Researcher: The target is a DUF35 domain-containing protein from Actinomycetaceae.

Target sequence: MATPVWVTGDIIAITYPGAPGGNGAHTPEVRIAVETTAGLLTLIFQGRRTIDCVRVGDRIRARIVPLRRRGVLVAYNPEYIVL

Starting antibody Fv: VH: EVQLVESGGGLIQPGGSLRLSCAASGLFDDYLAYSWVRQAPGKGLEWVSVISFSGKTKYADSVKGRFTISRDNSKNTLYLQMNSLRAEDTAVYYCARLDYFYMSWGQGTLVTVSS VL: DIQMTQSPSSLSASVGDRVTITCQASQDVGRDLNWYQQKPGKAPKLLIYDASKLHTGVPSRFSGSGSGTDFTFTISSLQPEDIATYYCQQTFDAPLTFGQGTRLEIK

A model of the two together, with the target as the first chain:
Amino acid sequence: MATPVWVTGDIIAITYPGAPGGNGAHTPEVRIAVETTAGLLTLIFQGRRTIDCVRVGDRIRARIVPLRRRGVLVAYNPEYIVL
Amino acid sequence: EVQLVESGGGLIQPGGSLRLSCAASGLFDDYLAYSWVRQAPGKGLEWVSVISFSGKTKYADSVKGRFTISRDNSKNTLYLQMNSLRAEDTAVYYCARLDYFYMSWGQGTLVTVSS
Amino acid sequence: DIQMTQSPSSLSASVGDRVTITCQASQDVGRDLNWYQQKPGKAPKLLIYDASKLHTGVPSRFSGSGSGTDFTFTISSLQPEDIATYYCQQTFDAPLTFGQGTRLEIK
């Protein structure tokens, strides 16, 4: 079982979901791309279309359980602090 | 698991140039940062340079303007171009892969700058 | 740049002793601090990451604590194979600076 760790970086992009699909069961996700000192981290917030008080250029610290998707570190619904 | 092997070290006179290579055997991760760290004989570890997954570079002040880090993801190779070498650049040079909360290290290659 | 200051710079202790090394950052680095062991002629080996988490395969006699600017590394019962130089490193922001090192010797 992976132990949660804190990872810090700069938000370089925020991707919001598009309009709801007509015939697909799509859970909306807000994706935040974070450039860390070690590499790319993607934060995925499921069940949301927006996320408040977070902007590109903010420094963010997230508590993640490390999970790798295609070489990218990914975290689902992490706890975080905007610094 | 990645194995990192440095090469290109040797003896050079002050003012000379060398290019270090770091070959990865195993998965060279395009989304991770890679770094050079050096250690002068009998001294501590000194961070030299990092290249991010997006190609952004940063350098220690002691090497800025003289050293250039680069990566070739298609060849799984990290490079350090070292120009205008000085005696204080004498060190073992390690390449390292940054893996979010630790570094994976190569075995190092020795650079000696001596007249 | 974030400066990392280790204390002491060298240390002599007996087998079985508790050994403590400290590391101080010039600014808040949260828990983004690693500890390495380096034996002569070898690359550094990671012992502790995220201030307090043991890397895989590291004996439990090694531990780390602290956050912010003040960090402590402890060997609870020194073993002969622990002769090495120990380094802290902040991983909060580039340049990812190291402490100057602590040389540990057995009496």

Modeller: Every structure and outcome here is a computed prediction, not a laboratory measurement.

Researcher: Numbering each chain sequentially, with H: for heavy, L: for light and no prefix for the target, what does L:G30F do?

Modeller: Predicted affinity rises, making this design the current lead. The starting antibody has no reliable placement on the target, whereas the new CDR-L1 ring rests against Arg61 and Leu83. It probably supplies a contact surface that glycine lacks.

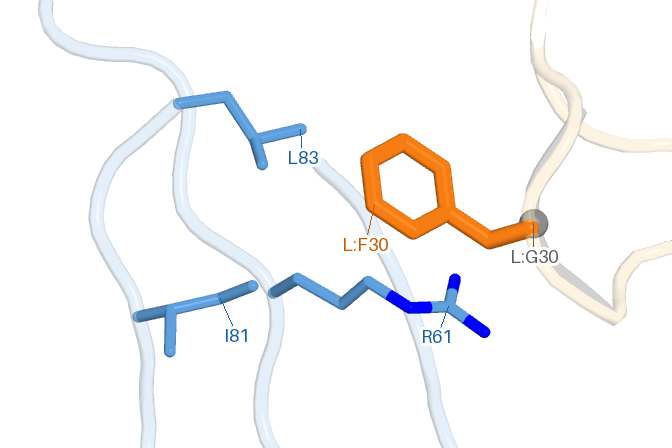
L:G30F is shown near Arg61, Ile81 and Leu83, with the old side chain gray, the new one orange and target residues blue. Throughout, dashed lines are the polar contacts of just the one model drawn; the description keeps to bonds found in a majority of the models.

Researcher: What about H:A33V, H:S52N and L:F92W?

Modeller: Predicted affinity falls sharply, so they are dropped. In the current lead, H:Ala33 hydrogen-bonds backbone to backbone with Ala38, H:Ser52 bonds to Glu35, and L:Phe92 touches Thr8, Arg59 and Leu83. The variant cannot be placed reliably. Each replacement is larger, so crowding is plausible.

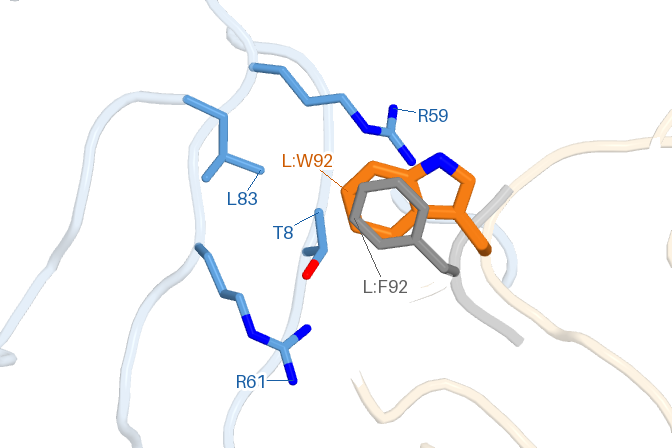
L:F92W is shown with target Thr8, Arg59, Arg61 and Leu83.

Researcher: And H:F53Y with L:F30P?

Modeller: The pair is expected to hurt and is not kept. In CDR-H2, tyrosine retains Gly39 and Leu40 but loses Glu35, while the light-chain proline retains Arg61 but loses Leu83. Either loss could matter.

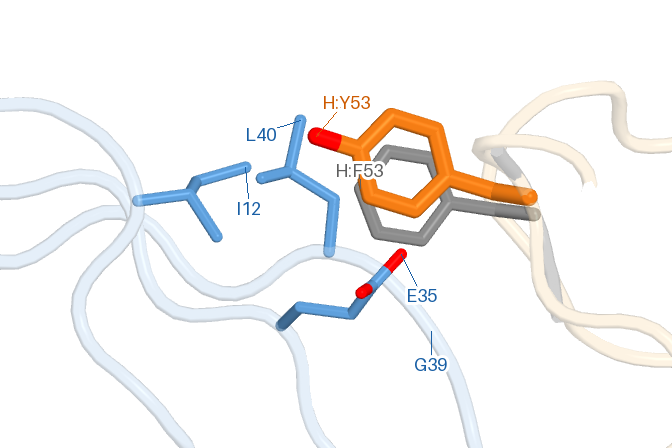
H:F53Y appears beside target Ile12, Glu35, Gly39 and Leu40.

Researcher: What if H:F53Y comes with H:Y100I?

Modeller: That is predicted to be harmless but no gain, so the current lead stays. H:Tyr53 trades Glu35 and Gly39 for Ile12. In CDR-H3, isoleucine gives up Gly39, Arg68 and a hydrogen bond to the Leu40 backbone, but keeps Ala38 and Leu73 and adds Val7. New nonpolar contacts may offset the losses.

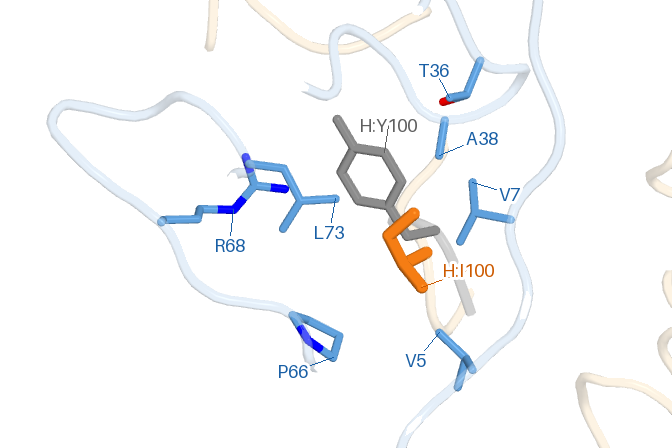
H:Y100I is drawn among target residues including Val7, Ala38, Arg68 and Leu73.

Researcher: How do L:F30Y and L:T91I fare?

Modeller: Predicted affinity is about level, and the pair is set aside. Tyrosine covers Arg61 and Leu83 as phenylalanine does, and L:Ile91 preserves the backbone hydrogen bond to Thr37. A new bond from H:Tyr100 to Thr36 brings no evident net benefit.

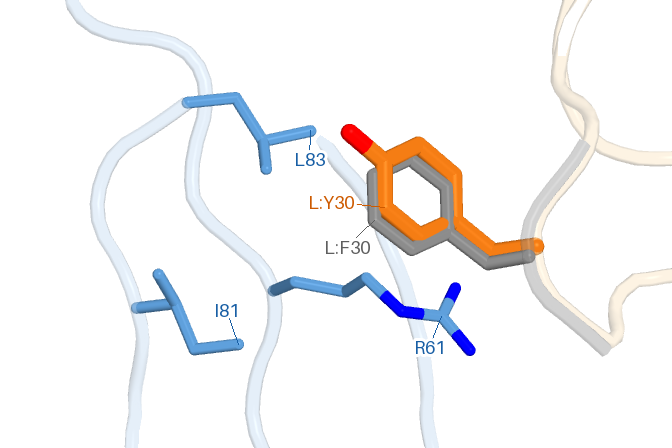
L:F30Y is shown beside target Arg61, Ile81 and Leu83.

Researcher: And H:S52L with L:T91I?

Modeller: Predicted affinity increases, and both enter the current lead. Leucine lies against Glu35 in place of serine's hydrogen bond, while the H:Ser54 backbone now bonds to that glutamate. H:Ala33 gains Thr37, which L:Ile91 only grazes. However, H:Lys56 loses its Glu35 salt bridge and H:Phe53 leaves Glu35 and Gly39, so the contacts do not clearly explain the gain.

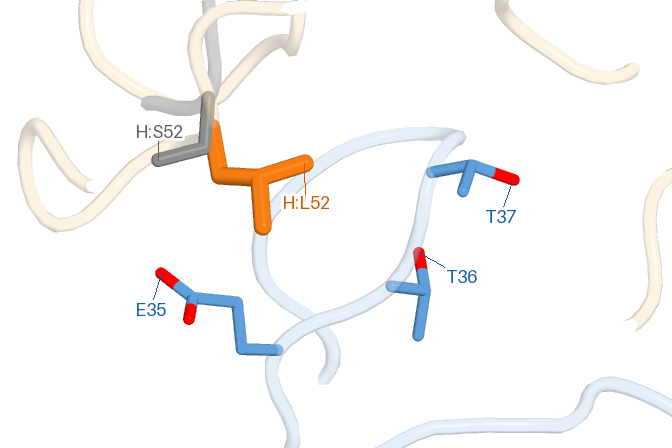
H:S52L appears with target Glu35, Thr36 and Thr37.

Researcher: What happens with H:F53Y, H:Y100I and H:M103A?

Modeller: The set is predicted to be helpful and carries forward. H:Tyr53 keeps Ile12 and Leu40. Where H:Tyr100 meets Val7 and Ala38, isoleucine meets Val5, Val7 and Leu73, a good chemical match for an aliphatic side chain. Neither H:Met103 nor its replacement holds a stable target contact. The first two swaps are neutral together in the earlier design, so an indirect effect of alanine or the changed background may contribute.

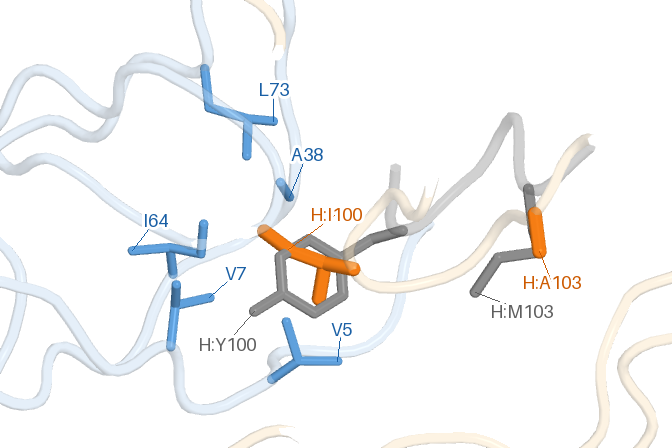
H:Y100I and H:M103A are shown with target Val5, Val7, Ala38, Ile64 and Leu73.

Researcher: What about L:D32G and L:L96F?

Modeller: They are predicted to be very harmful, and the current lead stands. Glycine removes the aspartate's hydrogen bond to Thr8 and salt bridge to Arg61, and L:Tyr49 loses Val5. L:Phe96 touches Thr37 as leucine does. The missing carboxylate is the likelier cause, though it is not isolated.

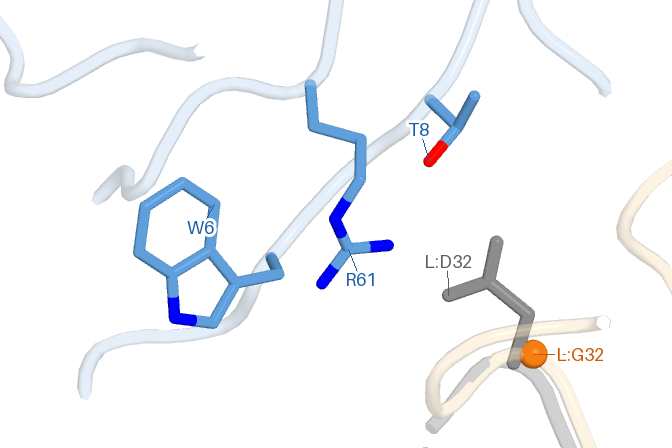
L:D32G is drawn near target Trp6, Thr8 and Arg61.

Researcher: And H:D29Q, H:L52I and L:Y49N?

Modeller: Predicted affinity decreases steeply, so none is kept. H:Gln29 brushes Gly71 and H:Ile52 contacts Glu35, much like their predecessors. The framework residue L:Tyr49, however, leans on Val5, and asparagine loses that contact. This may be the cost, although isoleucine's different branching could also matter.

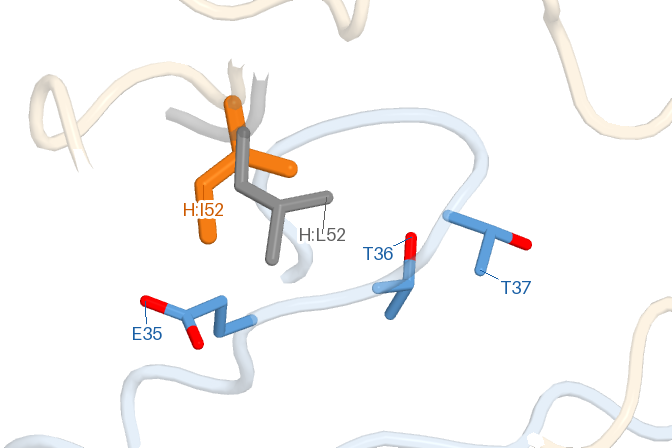
H:L52I is shown beside target Glu35, Thr36 and Thr37.

Researcher: What do H:F28Y and H:D29F do in CDR-H1?

Modeller: They are expected to help and join the current lead. H:Phe28 has no lasting target contact, but tyrosine reaches Arg70 and Gly71. H:Phe29 loses aspartate's faint touch on Gly71, and L:Lys53 loses a hydrogen bond to the Pro4 backbone. Tyrosine's hold on the target loop plausibly outweighs these, perhaps with its neighbour helping to position it.

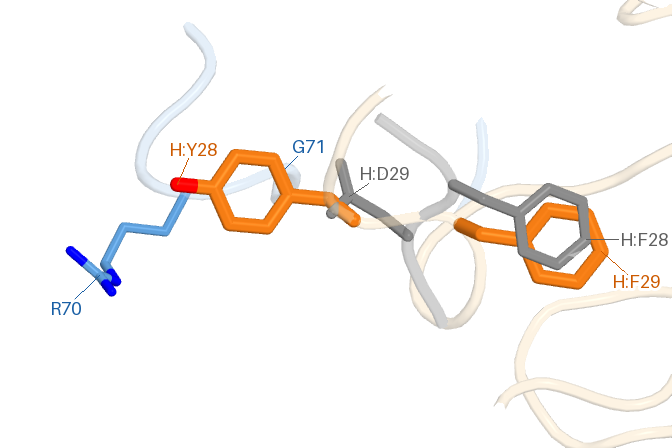
H:F28Y and H:D29F appear near target Arg70 and Gly71, with the old binder overlaid on the new pose.

Researcher: How about H:F101L with L:K53Y?

Modeller: Predicted affinity hardly moves, and neither is adopted. Leucine keeps Pro66 but loses Leu73, and H:Ile100 loses Ala38. In CDR-L2, tyrosine meets Thr3 and Val5 just as lysine does. Both sites seem tolerant, unless opposing effects cancel.

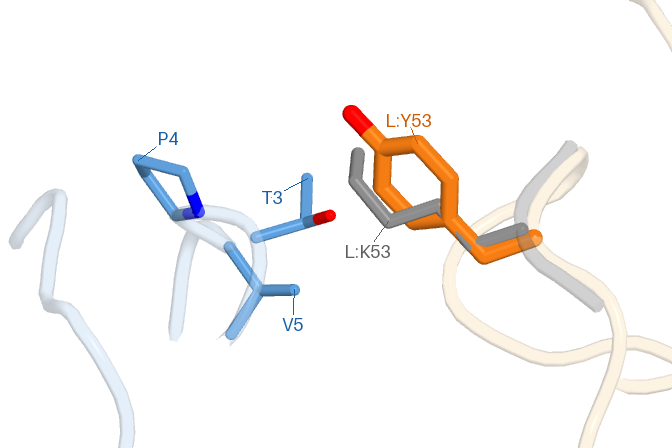
L:K53Y is shown with target Thr3, Pro4 and Val5.

Researcher: And H:Y31V with L:D93Y?

Modeller: The pair is predicted to be harmless, leaving the current lead unchanged. Valine retains Val72, adds Gly71 and preserves the main-chain hydrogen bond with Leu40, which needs no aromatic ring. L:Tyr93 replaces a salt bridge to Arg59 with packing against it, possibly an even trade.

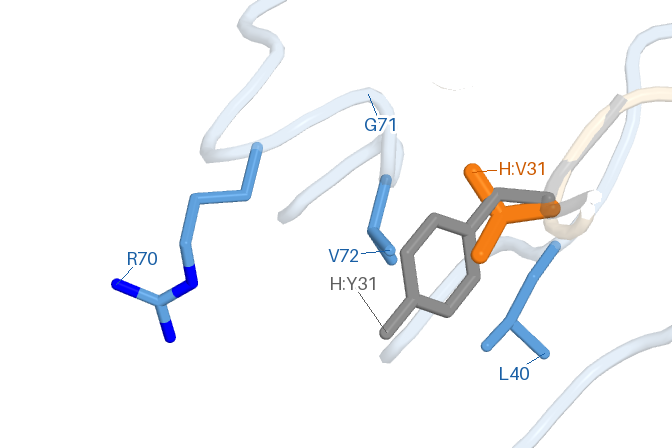
H:Y31V is drawn beside target Leu40, Arg70, Gly71 and Val72.

Researcher: What comes of H:L98G, L:K53T and L:F92D?

Modeller: Predicted affinity rises, and all three are kept. In CDR-L3, aspartate gives up phenylalanine's contacts with Thr8 and Leu83, keeps the backbone bond to Arg59, and forms salt bridges with Arg59 and Arg61. That charge match is an appealing explanation, but much else moves.

H:Gly98 skims Ala38 instead of Thr37, and L:Thr53 keeps Thr3 but not Val5. L:Phe30 gains Trp6, L:Asp50 bonds to the Trp6 backbone, and H:Leu52 gains Thr37. H:Arg97 no longer sits near the like-charged Arg68, while H:Asp99 loses packing against Ala38 and H:Ile100 loses Val7.

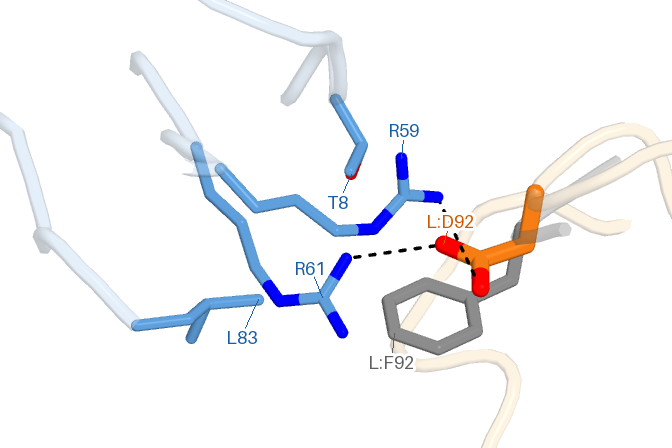
L:F92D appears with target Thr8, Arg59, Arg61 and Leu83.

Researcher: What does H:D99L do alone?

Modeller: It is expected to hurt, so aspartate stays. H:Asp99 makes a main-chain hydrogen bond with Ala38 and a salt bridge with Arg68, whereas leucine only grazes those residues and Leu73. The bridge from L:Asp32 to Arg61 also disappears. This suggests that the position needs charge more than hydrophobic bulk.

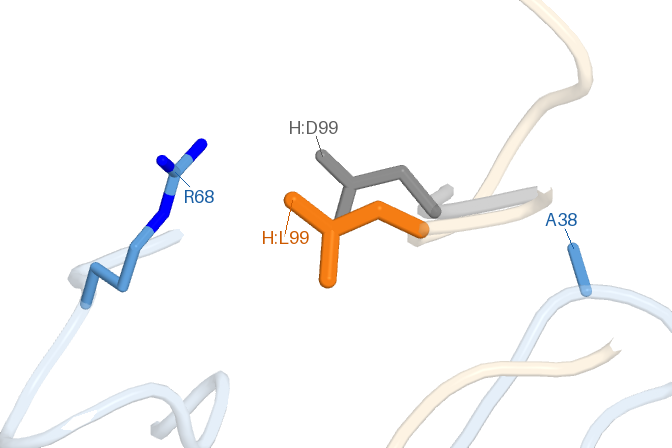
H:D99L is shown near target Ala38 and Arg68.

Researcher: And H:Y28F with L:D32Y?

Modeller: Predicted affinity falls a long way, and both are discarded. H:Phe28 keeps Gly71 but loses Arg68 and Arg70. L:Tyr32 spreads over Trp6, Val7 and Thr8 and hydrogen-bonds to Thr8, while the H:Tyr53 backbone gains a bond to Glu35. Yet Arg61 loses its bridges to L:Asp32 and L:Asp92, and L:Asp50 loses packing against Trp6. The added contacts apparently cannot cover these losses, though either swap could be responsible.

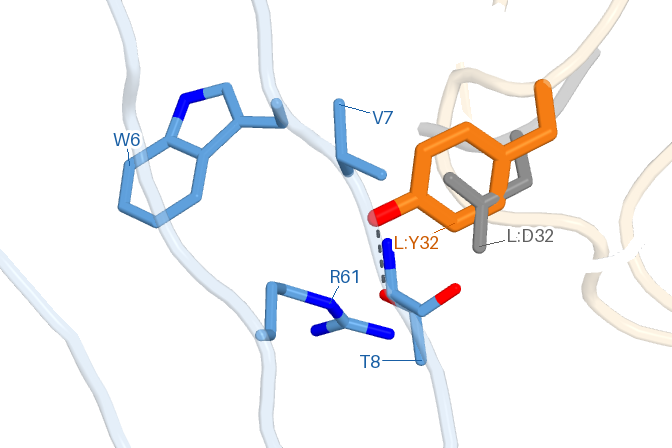
L:D32Y is drawn with target Trp6, Val7, Thr8 and Arg61.

Researcher: Which design comes out best overall?

Modeller: It is the one carrying H:F28Y, H:D29F, H:S52L, H:F53Y, H:L98G, H:Y100I, H:M103A, L:G30F, L:K53T, L:T91I and L:F92D. Its predicted affinity is far above that of the start, and its interface is modelled with confidence.

Final sequences: VH: EVQLVESGGGLIQPGGSLRLSCAASGLYFDYLAYSWVRQAPGKGLEWVSVILYSGKTKYADSVKGRFTISRDNSKNTLYLQMNSLRAEDTAVYYCARGDIFYASWGQGTLVTVSS VL: DIQMTQSPSSLSASVGDRVTITCQASQDVFRDLNWYQQKPGKAPKLLIYDASTLHTGVPSRFSGSGSGTDFTFTISSLQPEDIATYYCQQIDDAPLTFGQGTRLEIK

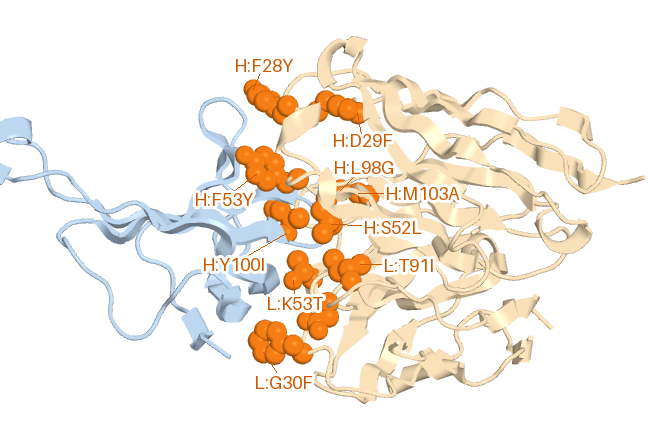
The whole final complex shows the target in pale blue and the binder in pale orange, with side chains that differ from the start as orange spheres.

Researcher: So what does this target want from a binder?

Modeller: The predictions favor acidic side chains facing its arginines: L:Asp32 at Arg61, L:Asp92 at Arg59 and Arg61, and H:Asp99 at Arg68. They also favor backbone hydrogen bonds along the stretch from Glu35 to Leu40, supplied by H:Tyr31, H:Ala33, H:Ser54, H:Asp99 and L:Ile91.

Around these, they favor aromatic rings, with L:Phe30 against Trp6 and Arg61, L:Tyr49 against Val5, H:Tyr28 along Arg68, Arg70 and Gly71, and H:Tyr53 over Ile12 and Leu40. Aliphatic side chains fit at H:Leu52, beside Glu35 and Thr37, and H:Ile100, beside Pro66 and Leu73.

They argue against removing the charge of H:Asp99 or L:Asp32, shrinking L:Phe30 or L:Tyr49, or combining H:A33V, H:S52N and L:F92W. Only L:G30F and H:D99L appear as lone swaps, so the other preferences are inferred from combinations and modelled contacts.